Minibinder design against a Streptomyces DUF2690 domain-containing protein

Target, a DUF2690 domain-containing protein from Streptomyces (possibly one domain of it): MKSIRTWTVAAVAVLSLFGSGTVSSEAVTAAGCRGSACDGKNPHTTGCDKGATELRPAIRGEGGPGLHLRVSSRCSAAWVLFDKGDDAWEGWIQIRKGGSYPVHASPSRPAYSLMVGTSHAYRACKKNITDDGRVCGAWH

Starting minibinder, 80 residues: QDFFSPESRARPREAYARFLRENRAELLRLRRELGDNEFELEVEDRYKEYLRENAPELISDDGTIVIPSIDVDAFLAAAQ

Predicted starting complex, target first:
């Protein structure tokens, strides 16, 4: 049986760990990453979640928590955000020619995935572990 | 409609099976030409187009579809 497709995407992002060699490390690290350098990075710790918008209406399959596709224009990155819900619901953001980053819904708080750069073709999907099949949005 | 209820799941599963049967020859040809990931995505793309033409009510307003849990390789190997 084919499982939810989860492939490891090699993180190609190189964090600038050096404060030296830049005009201002504060200005360089404000976004935390950009584009494909955001692949596999956390939208909160990078600051990419600040001012993020919703790309399309949430995937609101009947009976499950909404799965939102969030986008940061500042970071050129996207991730998925699950509304509160039963932790049997799994969502993910998927790169068409790459892997995916999962998230489980949480009954106590919204939950989010790691990011992908928006230069990839990407989409949001969700599944309940007790149901047959998965629900996927359009590719972007 | 609740895509995850048992009642709502019968229609997508039936449509997917019909799609696989009606397109078996072409999908087997693609299977020989494509790697696993590319084949799975190509099947999904063709299934969504099939739905647009034959069962558009199974595509949500935002373009979301249910993709049933059918083992495509096993289905195509067994189907006539």

The site combines a target strand with charged side chains nearby. Binder Ile65 and Ile67 pair backbone to backbone with target Cys136 and Arg134. On the binder's second helix, Glu44 and Asp45 meet target arginines, and Leu41 lies against target Arg96 and Trp139. Binder Phe4, Arg9, Arg13 and Ser69 gather around the target's acidic loop at Asp131 and Asp132.

All structures and binding changes here come from computational prediction, and none is measured. Each design is made from the parent, the best design so far, and its replacements carry forward only if it becomes the new parent.

1. Q1W replaces a terminal binder residue with no steady target contact, and E44P replaces the helical glutamate that forms salt bridges with target Arg123 and Arg134. Predicted binding by this variant trails far behind that of the parent. No reliable pose emerges. Proline removes the charge and may distort the helix, though its effect cannot be separated from that of Q1W.

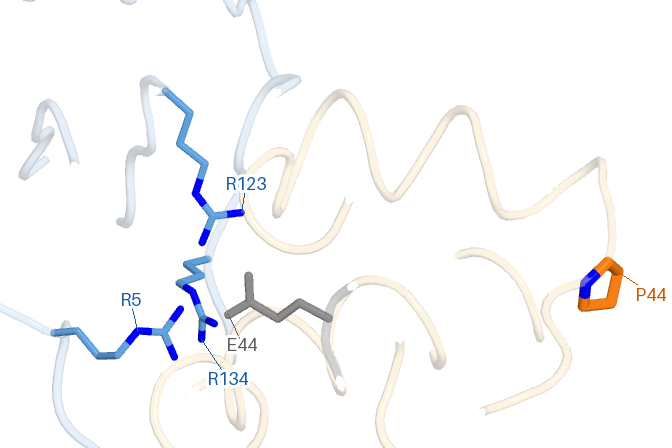
E44P laid onto the parent's pose, with the old side chain gray, the new one orange and target residues, including Arg123 and Arg134, blue. Only one of the repeated predictions is pictured each time, with dashes for its possible hydrogen bonds; the discussion ignores those that don't recur across predictions.

2. N37A and L41P both fall in the binder's second helix, where Asn37 has no steady partner and Leu41 rests on target Arg96 and Trp139. With these in place, the binder is predicted to roughly match the parent, which stays. Pro41 keeps the leucine's partners and Ala37 touches target Lys97. The pose shifts: binder Glu38 and Glu42 gain salt bridges to target Lys97 and Arg96, while Ile65 loses its backbone bond to target Cys136. The gains and losses may cancel.

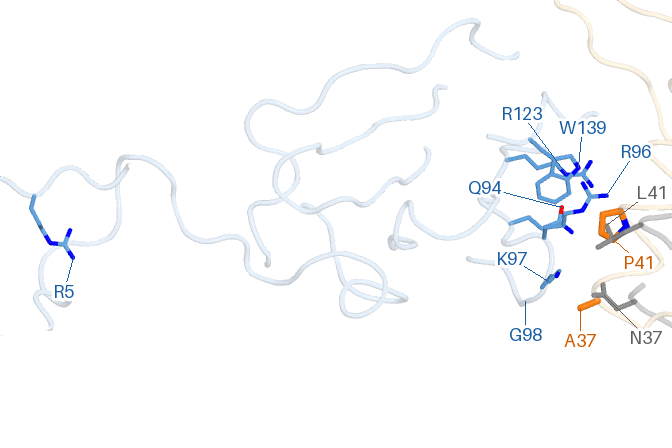
L41P and N37A, shown with target Arg96, Lys97 and Trp139.

3. K48L replaces a second-helix lysine that grazes target Ala138, and I67E replaces the strand isoleucine that pairs with target Arg134 and packs against it and Cys136. The prediction for this pair is greatly impaired binding. The binder cannot be placed with confidence. A charge may be poorly tolerated where isoleucine covered the paired strands, but K48L could also contribute.

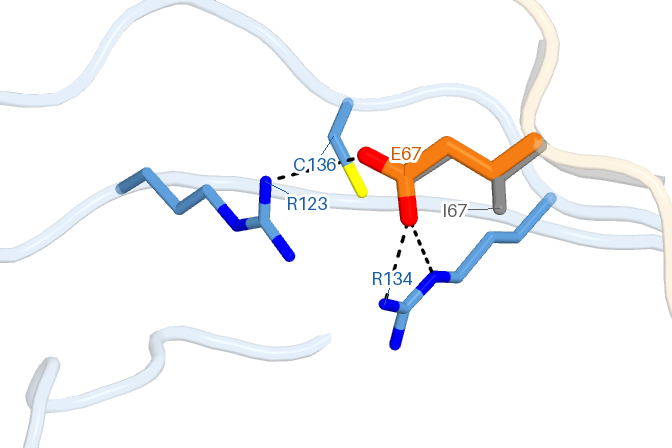
I67E beside target Arg123, Arg134 and Cys136.

4. R9P replaces the first-helix arginine that bridges to target Asp131, and E44R replaces the partner of target Arg123 and Arg134. The expected consequence is much weaker binding. The pose is too uncertain to read contacts from. Repulsion between binder Arg44 and the target arginines is a plausible cause, as are a lost salt bridge and a disturbed helix at position 9.

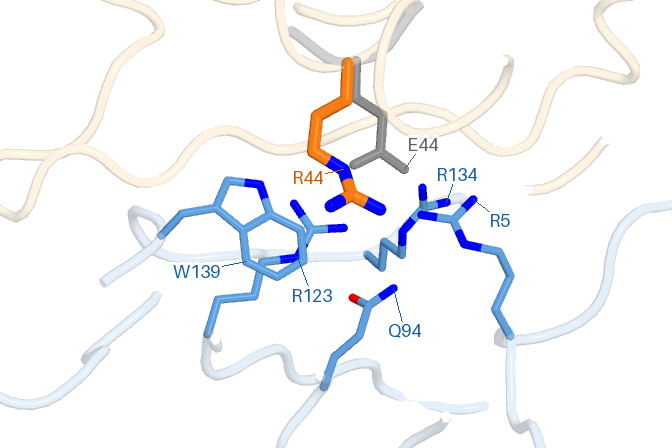
E44R laid onto the parent's pose, with target Gln94, Arg123, Arg134 and Trp139.

5. R13E, E40Y and L41N alter two binder helices. In the parent, Arg13 bridges to target Asp132, Glu40 has no steady contact, and Leu41 lies on target Arg96 and Trp139. With these replacements, the modelled association seems to deteriorate sharply. No dependable pose results. Putting an acid near the acidic loop and making a packing residue polar could both hurt, but no replacement is isolated.

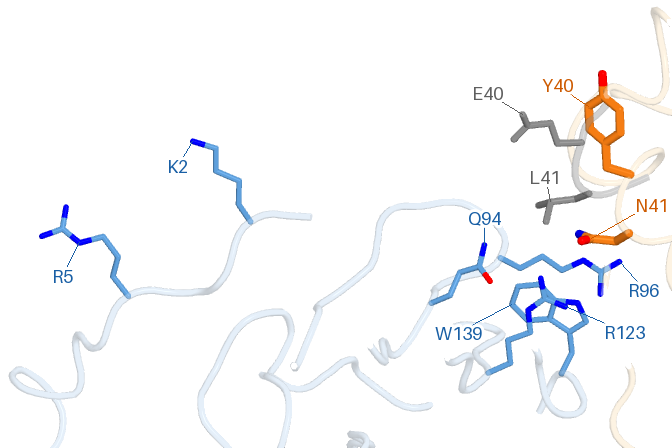
L41N and E40Y, with target Gln94, Arg96, Arg123 and Trp139.

6. V66D replaces a binder strand valine that only brushes target Arg134 and Val135. Predicted binding by the V66D variant trails that of the parent. Asp66 makes the same faint contacts, while binder Phe4 loses target Asp131 and binder Asp62 loses target Arg56. Aspartate generally suits strands less well than valine does, and here it seems to gain nothing in return.

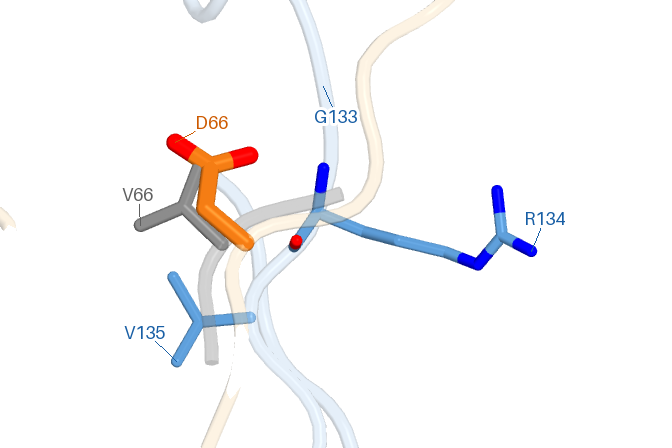
V66D next to target Gly133, Arg134 and Val135.

7. V66F puts an aromatic ring in place of the same lightly engaged valine. With V66F in place, the binder is predicted to outperform the parent by a wide margin, and it becomes the new parent. Phe66 lies against target Asp131, Asp132 and Gly133. Elsewhere, binder Phe4 reaches target Asn128 and binder Asn37 bonds to the backbone of target Arg96. The ring probably covers surface that valine cannot reach, helped by the absence of a side chain on target Gly133.

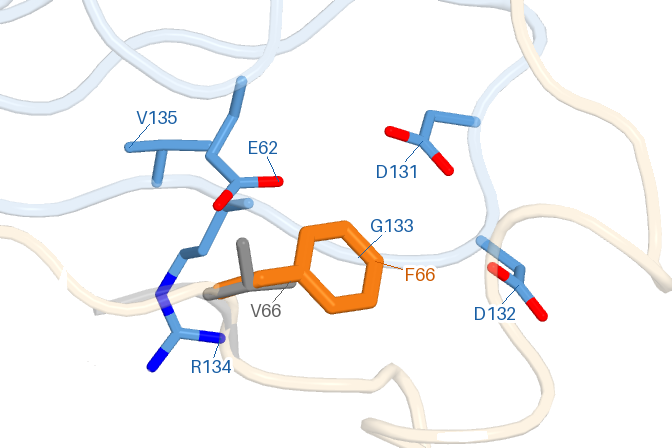
V66F with the target segment from Asp131 to Val135.

8. L41F enlarges the helical leucine on target Arg96 and Trp139, and F66V removes the ring lying on target Asp131 through Gly133. The computed result is severely impaired binding. Phe41 keeps the leucine's partners and Val66 touches target Glu62 and Gly133, but binder Phe4 comes away from target Trp89, Asn128 and Asp131. Given design 7, the return to valine is the likely cause, leaving the effect of L41F uncertain.

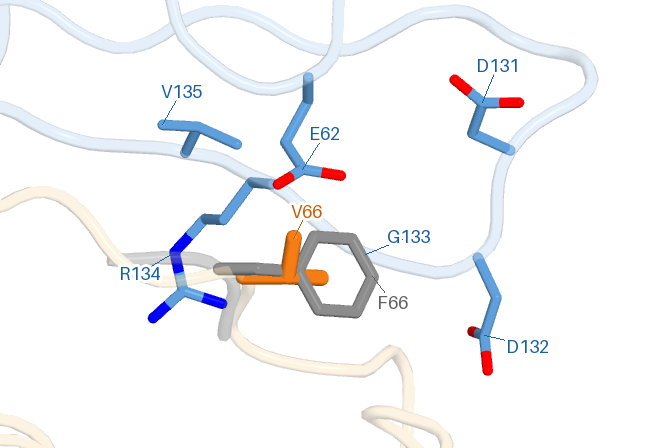
F66V with target Glu62 and Asp131 through Val135.

9. E44I alone replaces the helical glutamate that pairs with target Arg123 and Arg134. Its predicted consequence is greatly weakened binding. Ile44 hardly reaches either arginine. A hydrocarbon side chain cannot form salt bridges, which suggests that this position needs its negative charge, in keeping with designs 1 and 4.

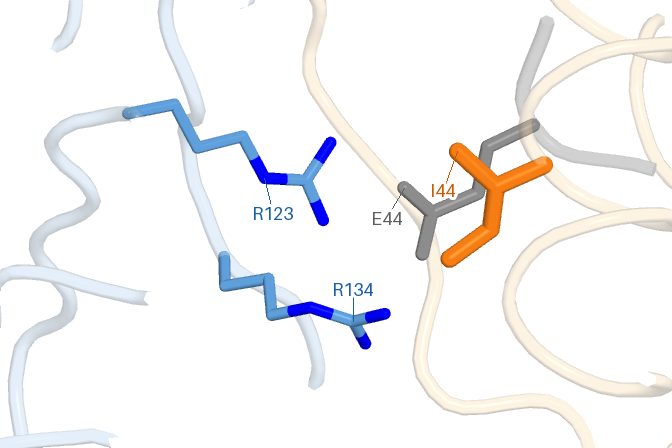
E44I beside target Arg123 and Arg134.

10. R13Y, L41V and F66E change three parts of the binder's interface: the salt bridge to target Asp132, the packing on target Arg96 and Trp139, and the ring against target Asp131 through Gly133. With all three, the computed association seems to deteriorate badly. The binder finds no trustworthy pose. Glu66 would bring negative charge toward the acidic loop, but the other replacements may share the blame.

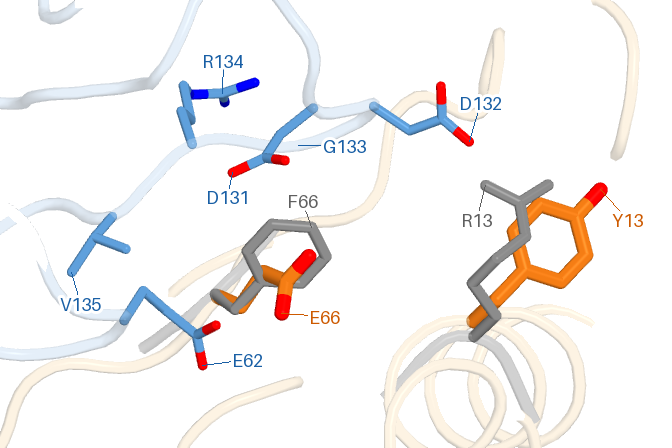
F66E and R13Y, with target Glu62, Asp131, Asp132 and Gly133.

11. F66Q exchanges the binder's ring on target Asp131 through Gly133 for a neutral, polar side chain. Predicted binding by the F66Q variant falls far short of the parent's. Gln66 merely grazes target Arg134 and Val135, and binder Phe4 trades target Asn128 for Gly63. Since glutamine adds no charge, losing the ring's packing appears sufficient to explain the drop.

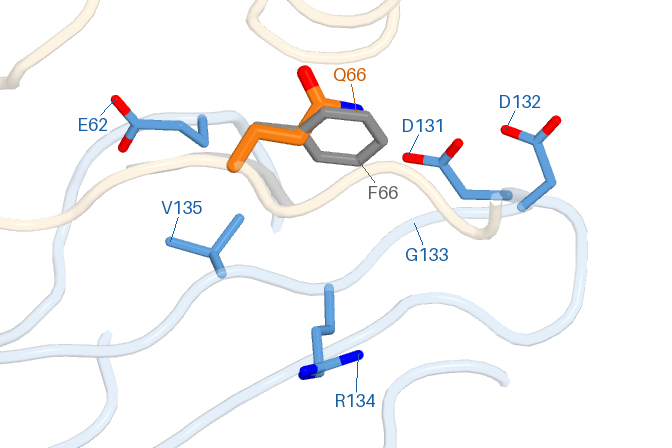
F66Q alongside target Asp131 through Val135.

12. F4Y adds a hydroxyl to the binder loop residue resting on target Trp89, Asn128 and Asp131, and F66D replaces the strand's ring on target Asp131 through Gly133. With both in place, the binder is expected to underperform the parent substantially. Tyr4 holds no steady contact, and Asp66 sits near the like charge of target Glu62. Lost packing and repulsion at position 66 could account for this, so the cost of tyrosine itself is unknown.

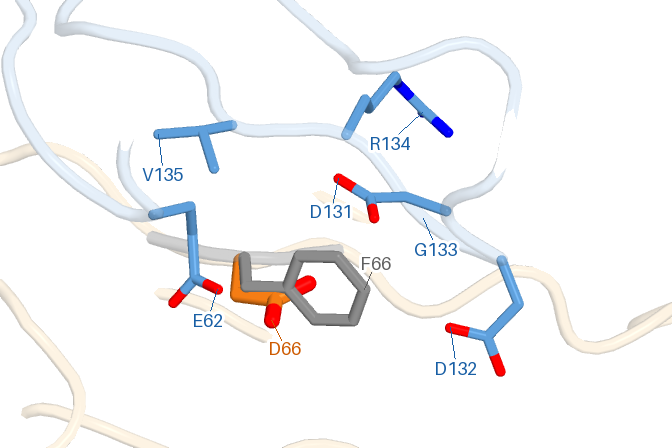
F66D with target Glu62 and Asp131 through Val135.

13. N37E replaces the helical asparagine now bonded to the backbone of target Arg96 and Lys97, and S69D replaces a loop serine bonded to the backbone of target Asp132 and Gly133. The prediction is improved binding, and this design becomes the parent. Asp69 keeps the serine's bonds and adds a salt bridge to target Lys127. Glu37 lies against target Lys97 and bonds to the backbone of target Gly98. Each acid sits by a target lysine, so either or both may help.

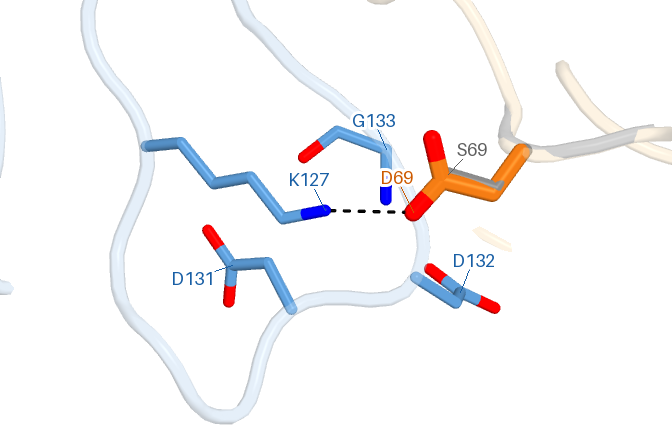
S69D with target Lys127, Asp131, Asp132 and Gly133.

14. Q1P and F3L alter the binder's N-terminal loop, where Gln1 makes a backbone hydrogen bond to target Glu62 and Phe3 has no steady partner. The expected consequence is roughly preserved binding, and the parent stays. Neither new residue holds a contact, but binder Asp2 bonds to the backbone of target Glu62, perhaps making up for the lost bond.

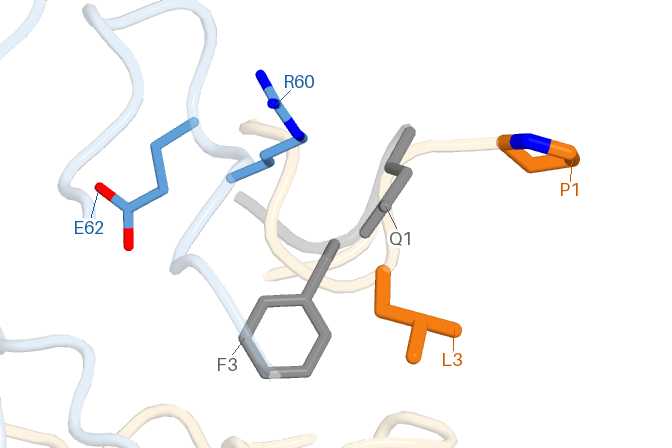
Q1P and F3L, with target Arg60 and Glu62.

15. D45S replaces the helical aspartate that bridges to target Arg96, and D69T replaces the loop aspartate that bridges to target Lys127. With this pair, the modelled association seems to deteriorate greatly. Ser45 has no lasting contact, and Thr69 retains the bonds to the target backbone but not the salt bridge. Either lost charge pair could matter, and this design does not separate them.

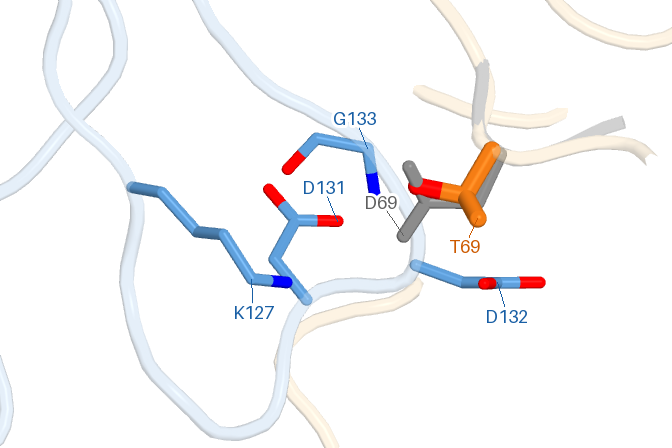
D69T with target Lys127 and Asp131 through Gly133.

16. D45S now comes alone, replacing the partner of target Arg96 while binder Asp69 remains. Predicted binding by the D45S variant lags far behind that of the parent. Ser45 again makes no steady contact, and contacts rearrange around binder Phe4, Arg9 and Arg13. The salt bridge to target Arg96 therefore looks important, and its loss could explain design 15 without any contribution from D69T.

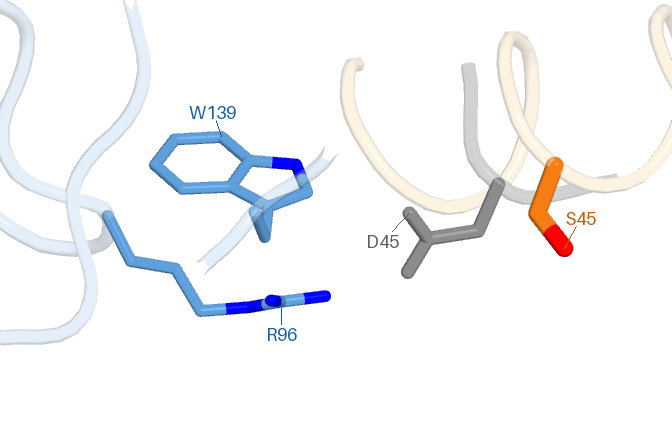
D45S near target Arg96 and Trp139.

17. E44Y puts an aromatic side chain in place of the binder glutamate held by target Arg123 and Arg134. With E44Y in place, the binder is predicted to underperform the parent by a wide margin. Tyr44 hydrogen-bonds to the backbone of target Cys136, but the salt bridges are gone. A neutral hydrogen bond appears to be a poor substitute for a carboxylate here.

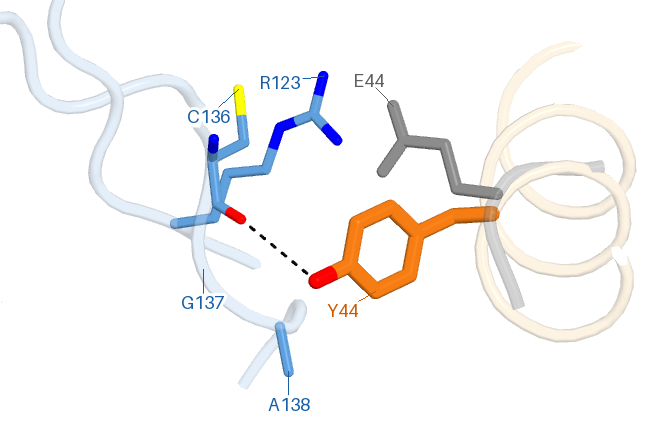
E44Y with the parent laid onto the new pose, showing target Arg123, Cys136, Gly137 and Ala138.

18. P12N, E37R and T64S come together. In the parent, first-helix Pro12 has no steady contact, Glu37 meets target Lys97 and Gly98, and strand residue Thr64 skims target Ile59 and Val135 through Gly137. The computed result is improved binding, and all three are kept. Arg37 bonds to the backbone of target Ile95, Arg96 and Gly98, while Asn12 and Ser64 add no contacts. Binder Phe4 gains target Gly63, Lys127 and Asp131 and loses Gly61. Arginine's reach and hydrogen-bond donors may suit this stretch of backbone, though none of the replacements is tested alone.

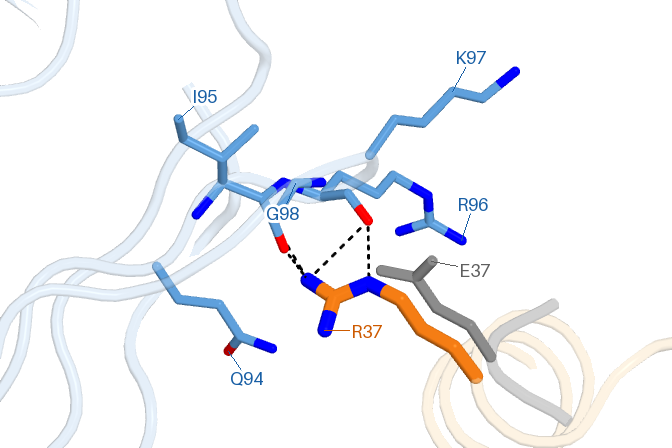
E37R with the target segment from Gln94 to Gly98.

Design 18 is the best overall and is predicted to bind far better than the starting design, with a confidently modelled interface. It carries P12N, N37R, T64S, V66F and S69D.

Final sequence: QDFFSPESRARNREAYARFLRENRAELLRLRRELGDREFELEVEDRYKEYLRENAPELISDDGSIFIPDIDVDAFLAAAQ

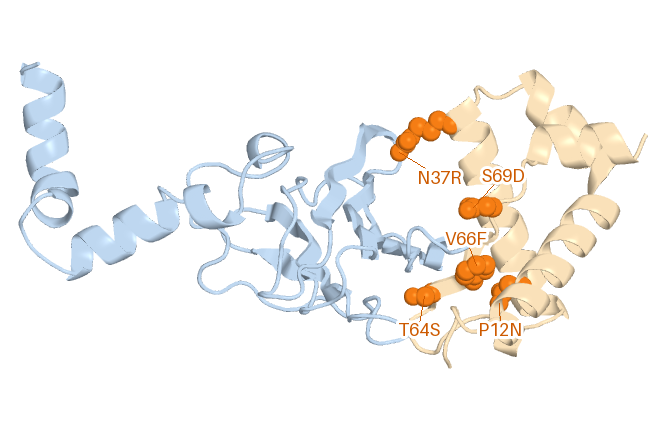
The whole final complex, with the target pale blue, the binder pale orange and the side chains that differ from the start as orange spheres.

The predictions favor a binder that pairs a strand with target Arg134 through Cys136 and presents acids to the neighboring arginines. Single replacements give the clearest support to three binder residues: Glu44 against target Arg123 and Arg134, Asp45 against target Arg96, and the aromatic Phe66, which in the final complex covers target Gly133 through Val135.

Other preferences rest on contacts and combined replacements, so they are less certain. The favored designs keep nonpolar packing at binder Phe4, Leu41 and Ile67, and direct binder Arg9 and Arg13 toward the target's acidic loop. An aspartate at binder position 69 can reach target Lys127. At position 37, both glutamate and arginine appear in improved designs, so hydrogen bonding to the target backbone may matter more than charge.

The predictions disfavor removing the acid at binder position 44 or 45 and putting a small, polar or acidic side chain at 66. More tentatively, they also disfavor acids at positions 13 and 67.